A helical minibinder on the TipAS antibiotic-recognition domain

The surface that the binder covered on this Eubacteriales TipAS domain-containing protein was built mostly from helices. Aromatic and aliphatic side chains lay along it, interspersed with small alanines and glycine and with charged groups of both signs. The binder, a chain of 72 residues, laid two helices against it.

Target sequence: MSDTEKFEAFKHKIVWENEARYGAEVRAKYGDGQADAANAAVLAMTEADYERFEALKDEVQRALEDAVRAGDDPKGPPGERIVRLHKTWLGMTWRDYTAQAHRALAAGYTADERFTAYYDRKLAGCAQFLCDAVQYWAR

Starting binder sequence: MDDDDDDDDLQKLLDDFRSLFGAALDYVEKLREESEDDEDEEIAKELFFIFIIFLKSSANYKLRNLLRKRRK

A model of the two together, with the target as the first chain:
Amino acid sequence: MSDTEKFEAFKHKIVWENEARYGAEVRAKYGDGQADAANAAVLAMTEADYERFEALKDEVQRALEDAVRAGDDPKGPPGERIVRLHKTWLGMTWRDYTAQAHRALAAGYTADERFTAYYDRKLAGCAQFLCDAVQYWAR
Amino acid sequence: MDDDDDDDDLQKLLDDFRSLFGAALDYVEKLREESEDDEDEEIAKELFFIFIIFLKSSANYKLRNLLRKRRK
């Protein structure tokens, strides 16, 4: 089995395990059409797409850590840059972007401690900085 | 030799994914409960799928990298 075939097999594993555990609830609450579209978007990503996705994710995290360490203002230029990076990262798969939805997404990062812990895993304050920056800069 | 330590890494990946998936579900359900009109409801639905796409993509990338390490 080629490396491409192995990658395709691994890509399906997470999608179908999630579908088996949560699929019925998700489809009942949010609809079959959107659930199928989300799975299709994940399955369509190439290995290069996944590498770019992770690189952007890491760049956002690194920029957040740098800004928090420096005591930067989320309404200043570092926050503006972070929000542009974050939007670029989201735009890899987000078809119908709106600033309102972006602000709601980022509000979730401080609304649930599991998301807060994710962004704060290396340095406390990153989730709050990202949320504040998105609230100000997402237009 | 540490025969079974590699399974702990895979289990941790799955546990982290499930935790963040649960967080996305809980947050979006909260937004839907607080929703007062169709616009708020559409935003909540869209957010759920944005969360899920990013969580699944990140988990797939990490799983691929974890399994490549095991071959070495």

Nothing here rests on binding measurements, since every structure and outcome was predicted. Each mutant was made from the best design so far, the incumbent, and compared with it. All mutations were in the binder.

At the outset, the binder's first helix ran past the target's Arg21, Tyr22 and Tyr30 and faced the stretch from Ala104 to Tyr118. The second helix crossed the target's Trp94, Leu105, Trp89 and Phe53 and ended near Phe7 and Phe10.

The first mutant combined F48M and K56L in the second helix, and the calculation favored it. Lys56 had hydrogen-bonded to the target's Asn18 and Asn39. Leucine gave up those bonds, stayed against Asn18 and Val42, and reached Ile14, so a nonpolar side chain may have suited this partly greasy site. Met48 kept the phenylalanine's contact with target Tyr30 but not with Val26. Both mutations entered the incumbent, their separate contributions unknown.

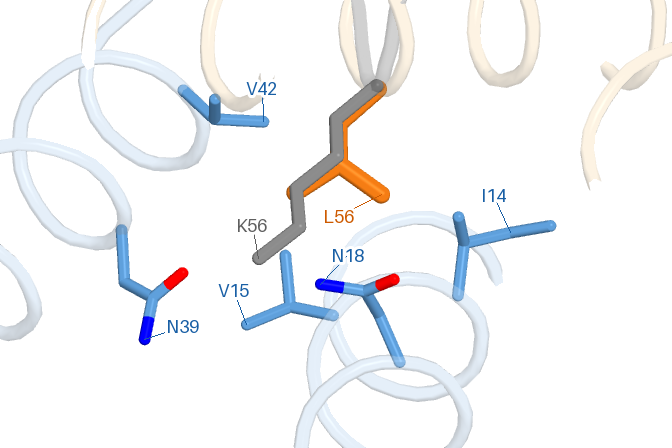
K56L beside target Ile14, Val15, Asn18, Asn39 and Val42, with the old side chain gray, the new one orange and the target's residues blue. Each close-up shows one of several predicted models, with close polar atoms joined by dashes; a bond that most other predictions lack is treated as absent in the text.

M48I, made alone, was disfavored. Isoleucine lay against the target's Tyr30 as methionine had, while elsewhere the binder's Glu46 stopped packing against Trp94. A stiff, β-branched side chain perhaps fitted less easily than a flexible one, though the local contacts did not show why. Met48 stayed.

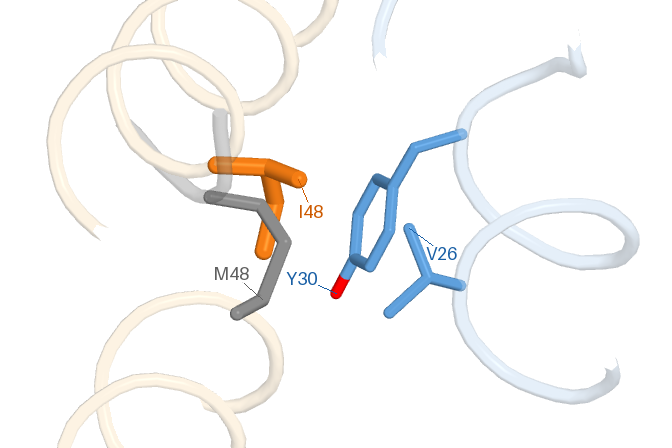
M48I with target Val26 and Tyr30.

The pair E39T and E46F was strongly disfavored by the calculation. Position 39 had no stable partner, and threonine only grazed the target's Gln100. Glu46, however, had both hydrogen-bonded to and rested against target Trp94, whereas phenylalanine lay beside Asp96. Trading a polar bond for a nonpolar ring next to a carboxylate was the likelier cost.

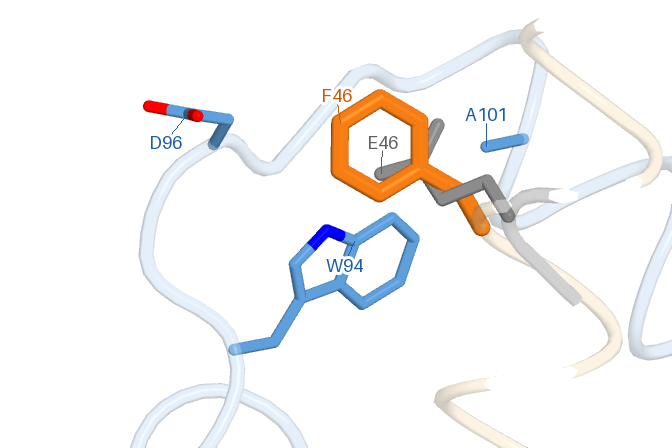
E46F with target Trp94, Asp96 and Ala101.

R64W, near the end of the second helix, was favored. Arginine had touched the target's Phe7 and Glu47 and formed a salt bridge with Glu51. Tryptophan lay instead against Lys6, Phe7 and Phe10. Covering these aromatic rings with a broad indole was apparently worth more than the ion pair, which water would tend to weaken. This mutant became the incumbent.

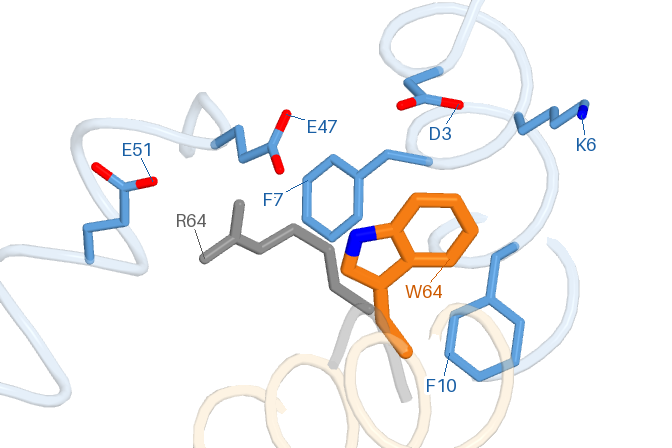
R64W with target Asp3, Lys6, Phe7, Phe10, Glu47 and Glu51.

S57A left the calculation essentially unmoved. Alanine sat against the target's Tyr50 and Phe53 just as serine had, suggesting that the hydroxyl added little. The incumbent kept Ser57.

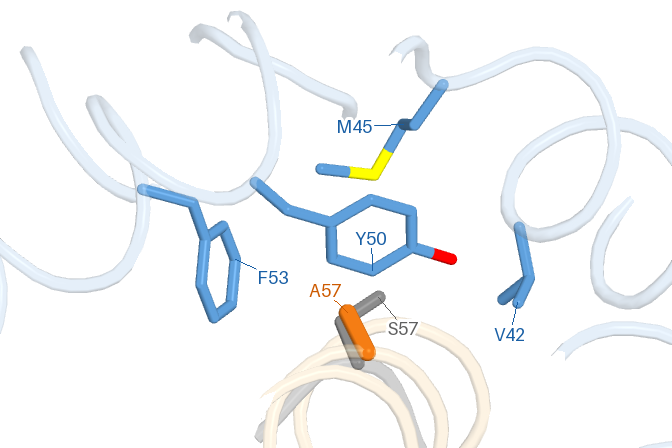
S57A with target Val42, Met45, Tyr50 and Phe53.

A mutant carrying V28D, L47I, F54Y and S58T was disfavored. Asp28 added a hydrogen bond to target Tyr30, and Ile47 kept the leucine's contacts with Ala104 and Leu105. The binder's Tyr54 gained bonds to Thr93 and the backbone of Trp89 and Leu90, while Thr58 lost the serine's bond to target Lys57. Polar groups must shed water to make such bonds, so the gains may have brought little net benefit.

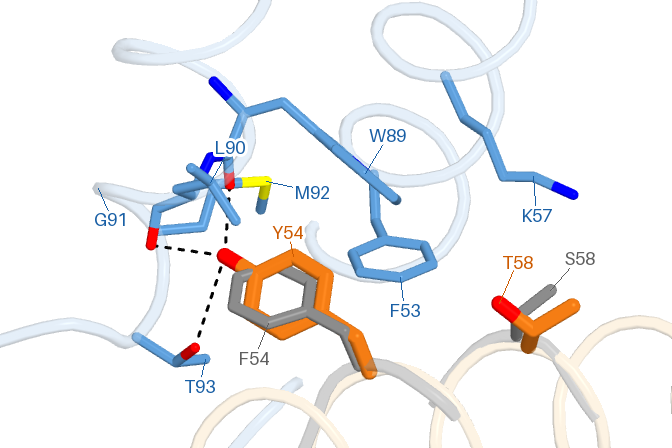
F54Y and S58T with target Phe53, Lys57, Trp89, Leu90 and Thr93.

The calculation strongly disfavored the combination of F21Q, Y27E, F49R and F54I. The binder's Tyr27 had lain over target Ala107, Gly108 and Ala111, bonding to the backbone of Ala104 and Gly108; glutamate lost those bonds and brought its charge near Asp112. Arg49 bonded to target Gln34 but left Tyr30 and Ala35. Gln21 retained only Tyr22, and Ile54 only Trp89. With so many rings removed at once, no single loss could be blamed.

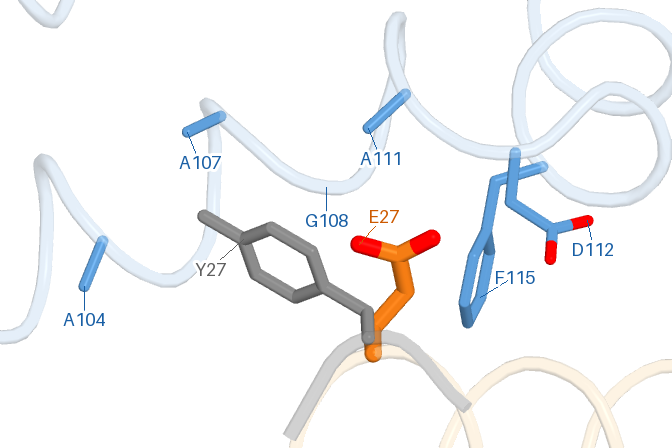
Y27E with target Ala104, Ala107, Gly108, Ala111, Asp112 and Phe115.

R18L, R32E and L67R together were also strongly disfavored. Leu18 removed a positive charge from beside the target's Arg21, which ought to have helped. However, Glu32 lost the arginine's hydrogen bond to the backbone of target Lys29 and hardly reached Tyr30, and Arg67 put a charge where leucine had met Phe10. These changes may have contributed, but they did not clearly explain so large an effect.

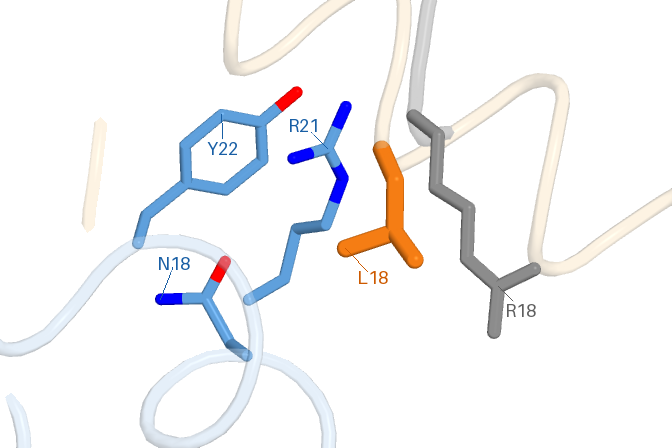
R18L with target Asn18, Arg21 and Tyr22.

The next mutant joined A23R, R32E, I50T and F54L, and was heavily disfavored. No reliable bound arrangement emerged, so its contacts could not be read. In the incumbent, Ala23 sat by the target's Asp112, Arg114 and Phe115, Arg32 by Lys29 and Tyr30, Ile50 on Trp94 and Leu105, and Phe54 on Phe53, Trp89 and Leu90. Disturbing several of these patches together could have unseated the binder.

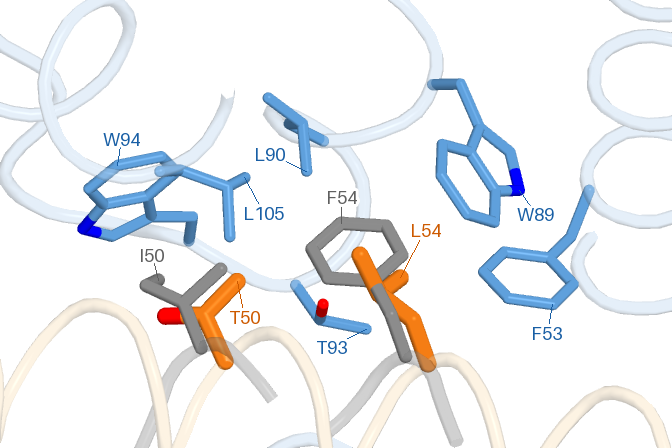
F54L and I50T with target Phe53, Trp89, Leu90, Thr93, Trp94 and Leu105.

D40S was neither favored nor disfavored. Aspartate had only brushed the target's Gln100, and serine found no lasting partner, as expected at the edge of an interface. It was not retained.

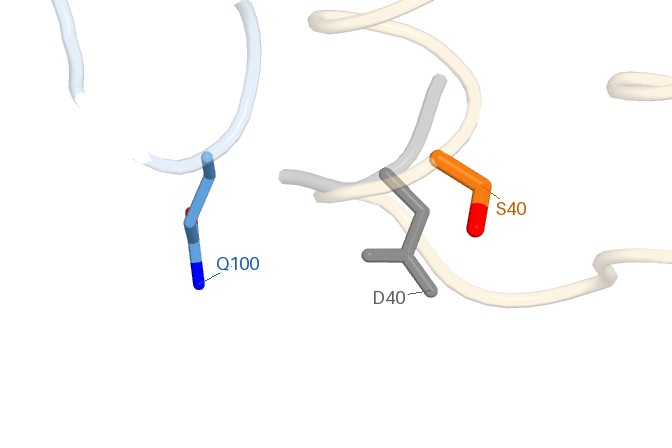
D40S with target Gln100.

M1S, R18D and A23G together made no appreciable difference. Position 1 remained clear of the target. Asp18 turned the repulsion with target Arg21 into a salt bridge and bonded to Tyr22, while Gly23 largely gave up the alanine's contacts with Asp112, Arg114 and Phe115. A gain and a loss may have cancelled, or both may have been small. The incumbent stood.

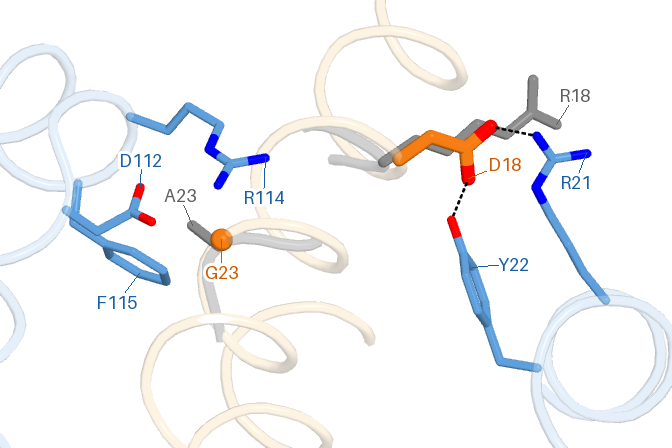
R18D and A23G with target Arg21, Tyr22, Asp112, Arg114 and Phe115.

Y27P with L56K was strongly disfavored, and the calculation could not place this mutant on the target with confidence. Proline removed the tyrosine's ring and hydroxyl from the target's Ala104 to Ala111 stretch and, lacking an amide hydrogen, probably distorted the first helix. Lysine at 56 had been compatible with a bound structure in the starting design, which made proline the stronger suspect.

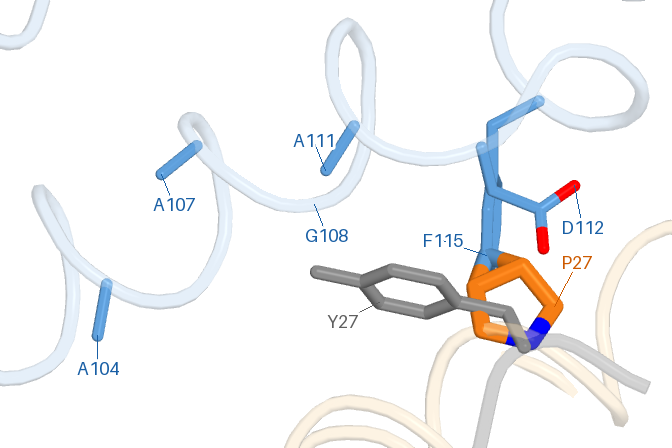
Y27P with target Ala104, Ala107, Gly108, Ala111, Asp112 and Phe115.

A23K, E29D, F54Y and N60H made up a mutant that was disfavored by a wide margin. The binder's Tyr54 again bonded to Thr93 and the nearby backbone, and His60 added a bond to the backbone of target Lys11. Asp29 kept the salt bridge with target Lys29 and bonded to Tyr30, but approached the like charge of Glu25. Lys23 took the alanine's place by Arg114, and the binder's Asp26 lost its salt bridge to that arginine, although Asp16 gained one. Once more, added hydrogen bonds did not guarantee a better prediction.

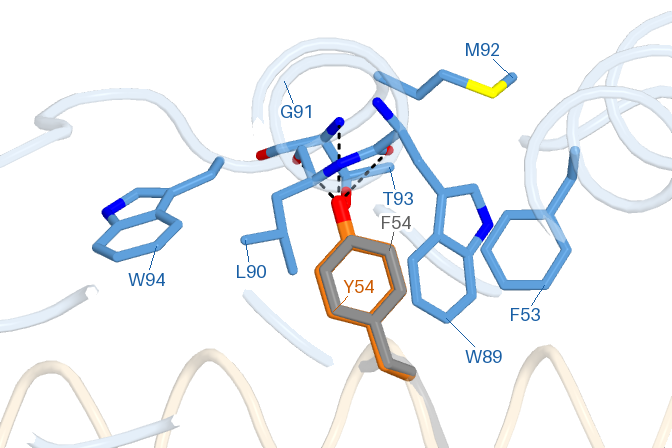
F54Y with target Phe53, Trp89, Leu90, Thr93 and Trp94.

The set F21M, G22A, F54T and A59L was strongly favored by the calculation. The contacts did not readily explain this. Met21 kept only target Tyr22, losing Asn18 and Val26, and Thr54 kept Phe53 and Trp89 but lost Leu90. Ala22 grazed Arg114 as glycine had, and Leu59 had no regular partner. Alanine may have steadied the first helix, and smaller side chains may have let the binder settle, since its Phe49 now reached Val26 and its Leu56 reached Ile14 and Val15. All four mutations were carried forward, with none individually credited.

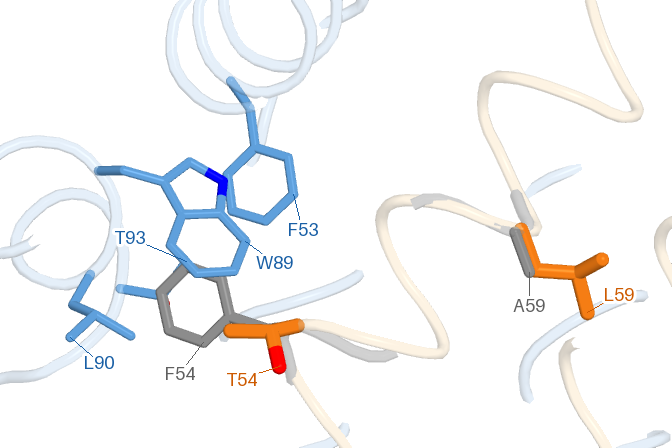
F54T and A59L with target Phe53, Trp89, Leu90 and Thr93.

F49Y paired with I50P was strongly disfavored. Tyr49 left the target's Val26, Tyr30 and Ala35 for Thr93 and Trp94, bonding to the Thr93 backbone. Pro50 kept Trp94 but lost Leu105, and the binder's Glu46 let go of Trp94 entirely. A proline within the second helix plausibly disrupted this whole segment, although the tyrosine's share was unknown.

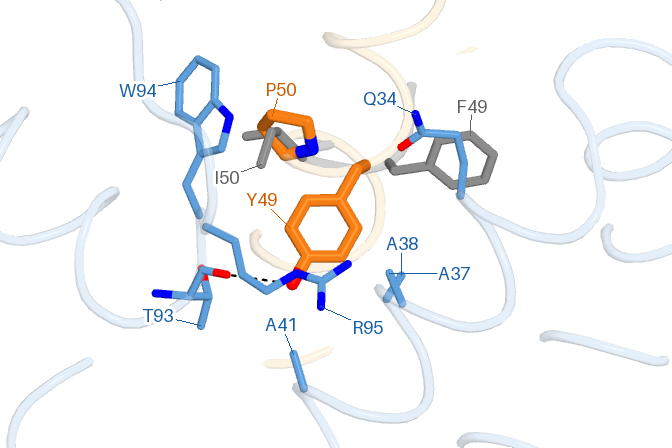
F49Y and I50P with target Gln34, Ala37, Ala38, Thr93 and Trp94.

The calculation was indifferent to R32K. Arginine had rested on the target's Tyr30, whereas lysine only skimmed Lys29 and Tyr30. That contact seemed to matter little when the positive charge was preserved. Arg32 remained.

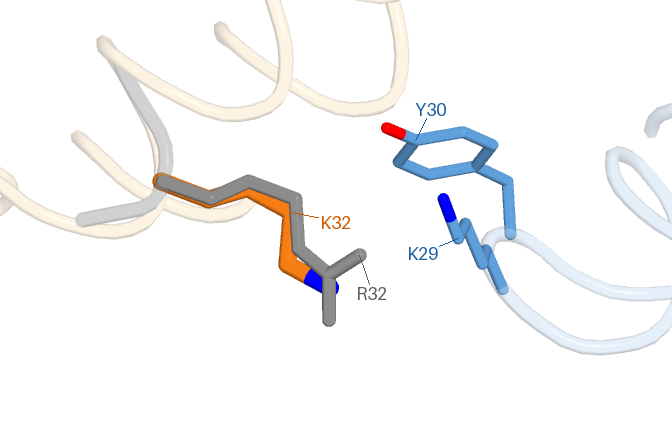
R32K with target Lys29 and Tyr30.

S58K, on its own, was disfavored. Serine had hydrogen-bonded to the target's Glu54 and Lys57, and the longer lysine bonded to Tyr118 instead. The site appeared to prefer a short, neutral side chain able both to donate and to accept a hydrogen bond.

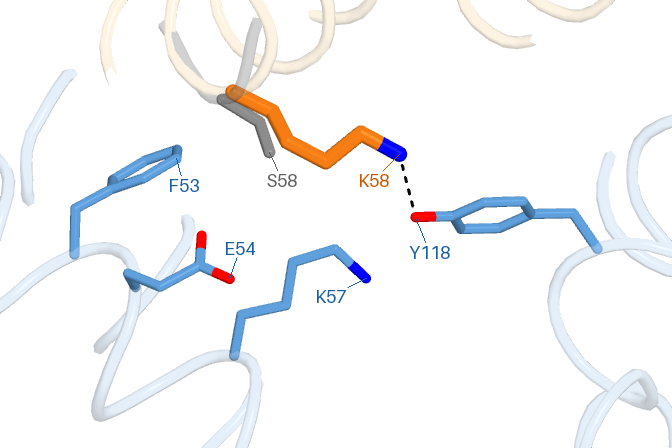
S58K with target Phe53, Glu54, Lys57 and Tyr118.

The calculation favored L14K, L25F and N60I in combination. Position 14 stayed off the target. Leu25 had touched only target Tyr22, whereas phenylalanine spread across Tyr22, Glu25, Val26 and Tyr30. Ile60 surrendered the asparagine's hydrogen bond to Tyr50 but still lay against Phe10, Lys11 and Tyr50, and added Phe7 and Ile14. Fuller nonpolar coverage at either site could account for the gain, and all three mutations joined the incumbent.

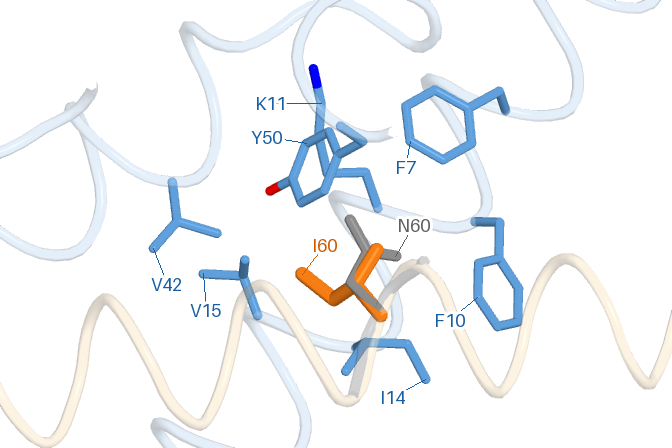
N60I with target Phe7, Phe10, Lys11, Ile14, Val15, Val42 and Tyr50.

A mutant with R18Y, A23E, Y27F and R32H was disfavored. Tyr18 relieved the repulsion with target Arg21 and touched Tyr22, but Glu23 introduced a like charge beside Asp112, and His32 lost hold of Lys29 and Tyr30. Phe27 covered the same small target residues as tyrosine without its hydrogen bonds to the backbone of Ala104 and Gly108. Any of these losses could have outweighed the relief.

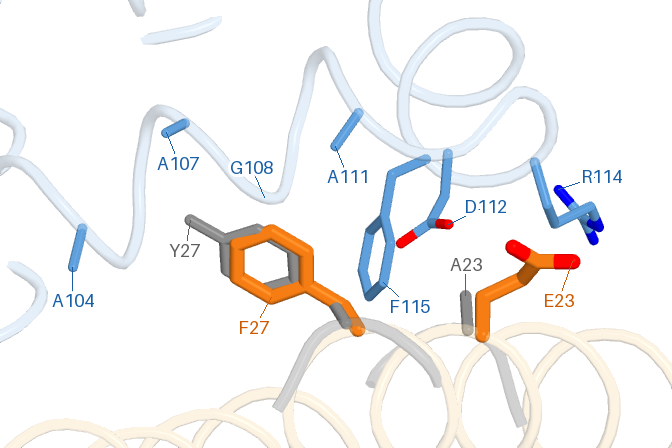
Y27F and A23E with target Ala104, Ala107, Gly108, Ala111, Asp112, Arg114 and Phe115.

The best design therefore carried L14K, F21M, G22A, L25F, F48M, F54T, K56L, A59L, N60I and R64W. The calculation strongly favored it over the start and modelled its interface with confidence.

Final binder sequence: MDDDDDDDDLQKLKDDFRSLMAAAFDYVEKLREESEDDEDEEIAKELMFIFIITLLSSLIYKLWNLLRKRRK

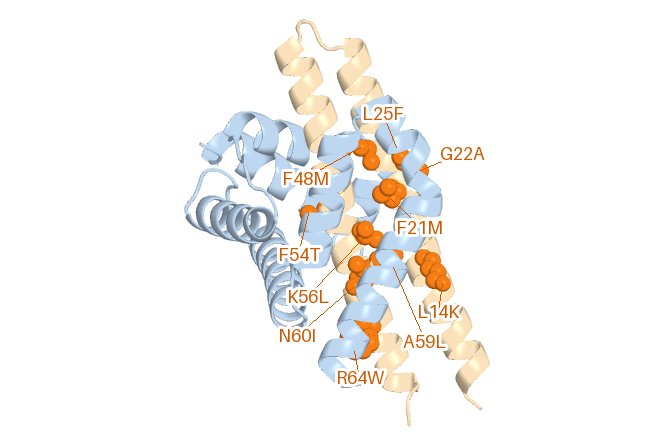
The whole final complex, with the target pale blue, the binder pale orange and the side chains that differ from the start as orange spheres.

Overall, the predictions favored broad nonpolar coverage of this target from two unbroken helices. The clearest case was binder Trp64 on the target's Phe7 and Phe10. With support only from combined mutations, they also favored Leu56 and Ile60 along the same target helix, Phe25 across Tyr22 and Tyr30, and the smaller Met21 and Thr54. Flexible methionine was preferred to isoleucine at binder position 48, and serine or alanine served equally at 57.

The preferred designs kept binder Phe49 on target Tyr30 and Ala38, and Ile50 on Trp94 and Leu105. They also kept particular hydrogen bonds: binder Tyr27 to the backbone of Ala104 and Gly108, Glu46 to Trp94, and Ser58 to the target's Glu54 and Lys57. The predictions argued against lysine at 58 and, less directly, against proline within either helix, new acidic groups beside target Asp112, and tyrosine at 54 despite its extra hydrogen bonds.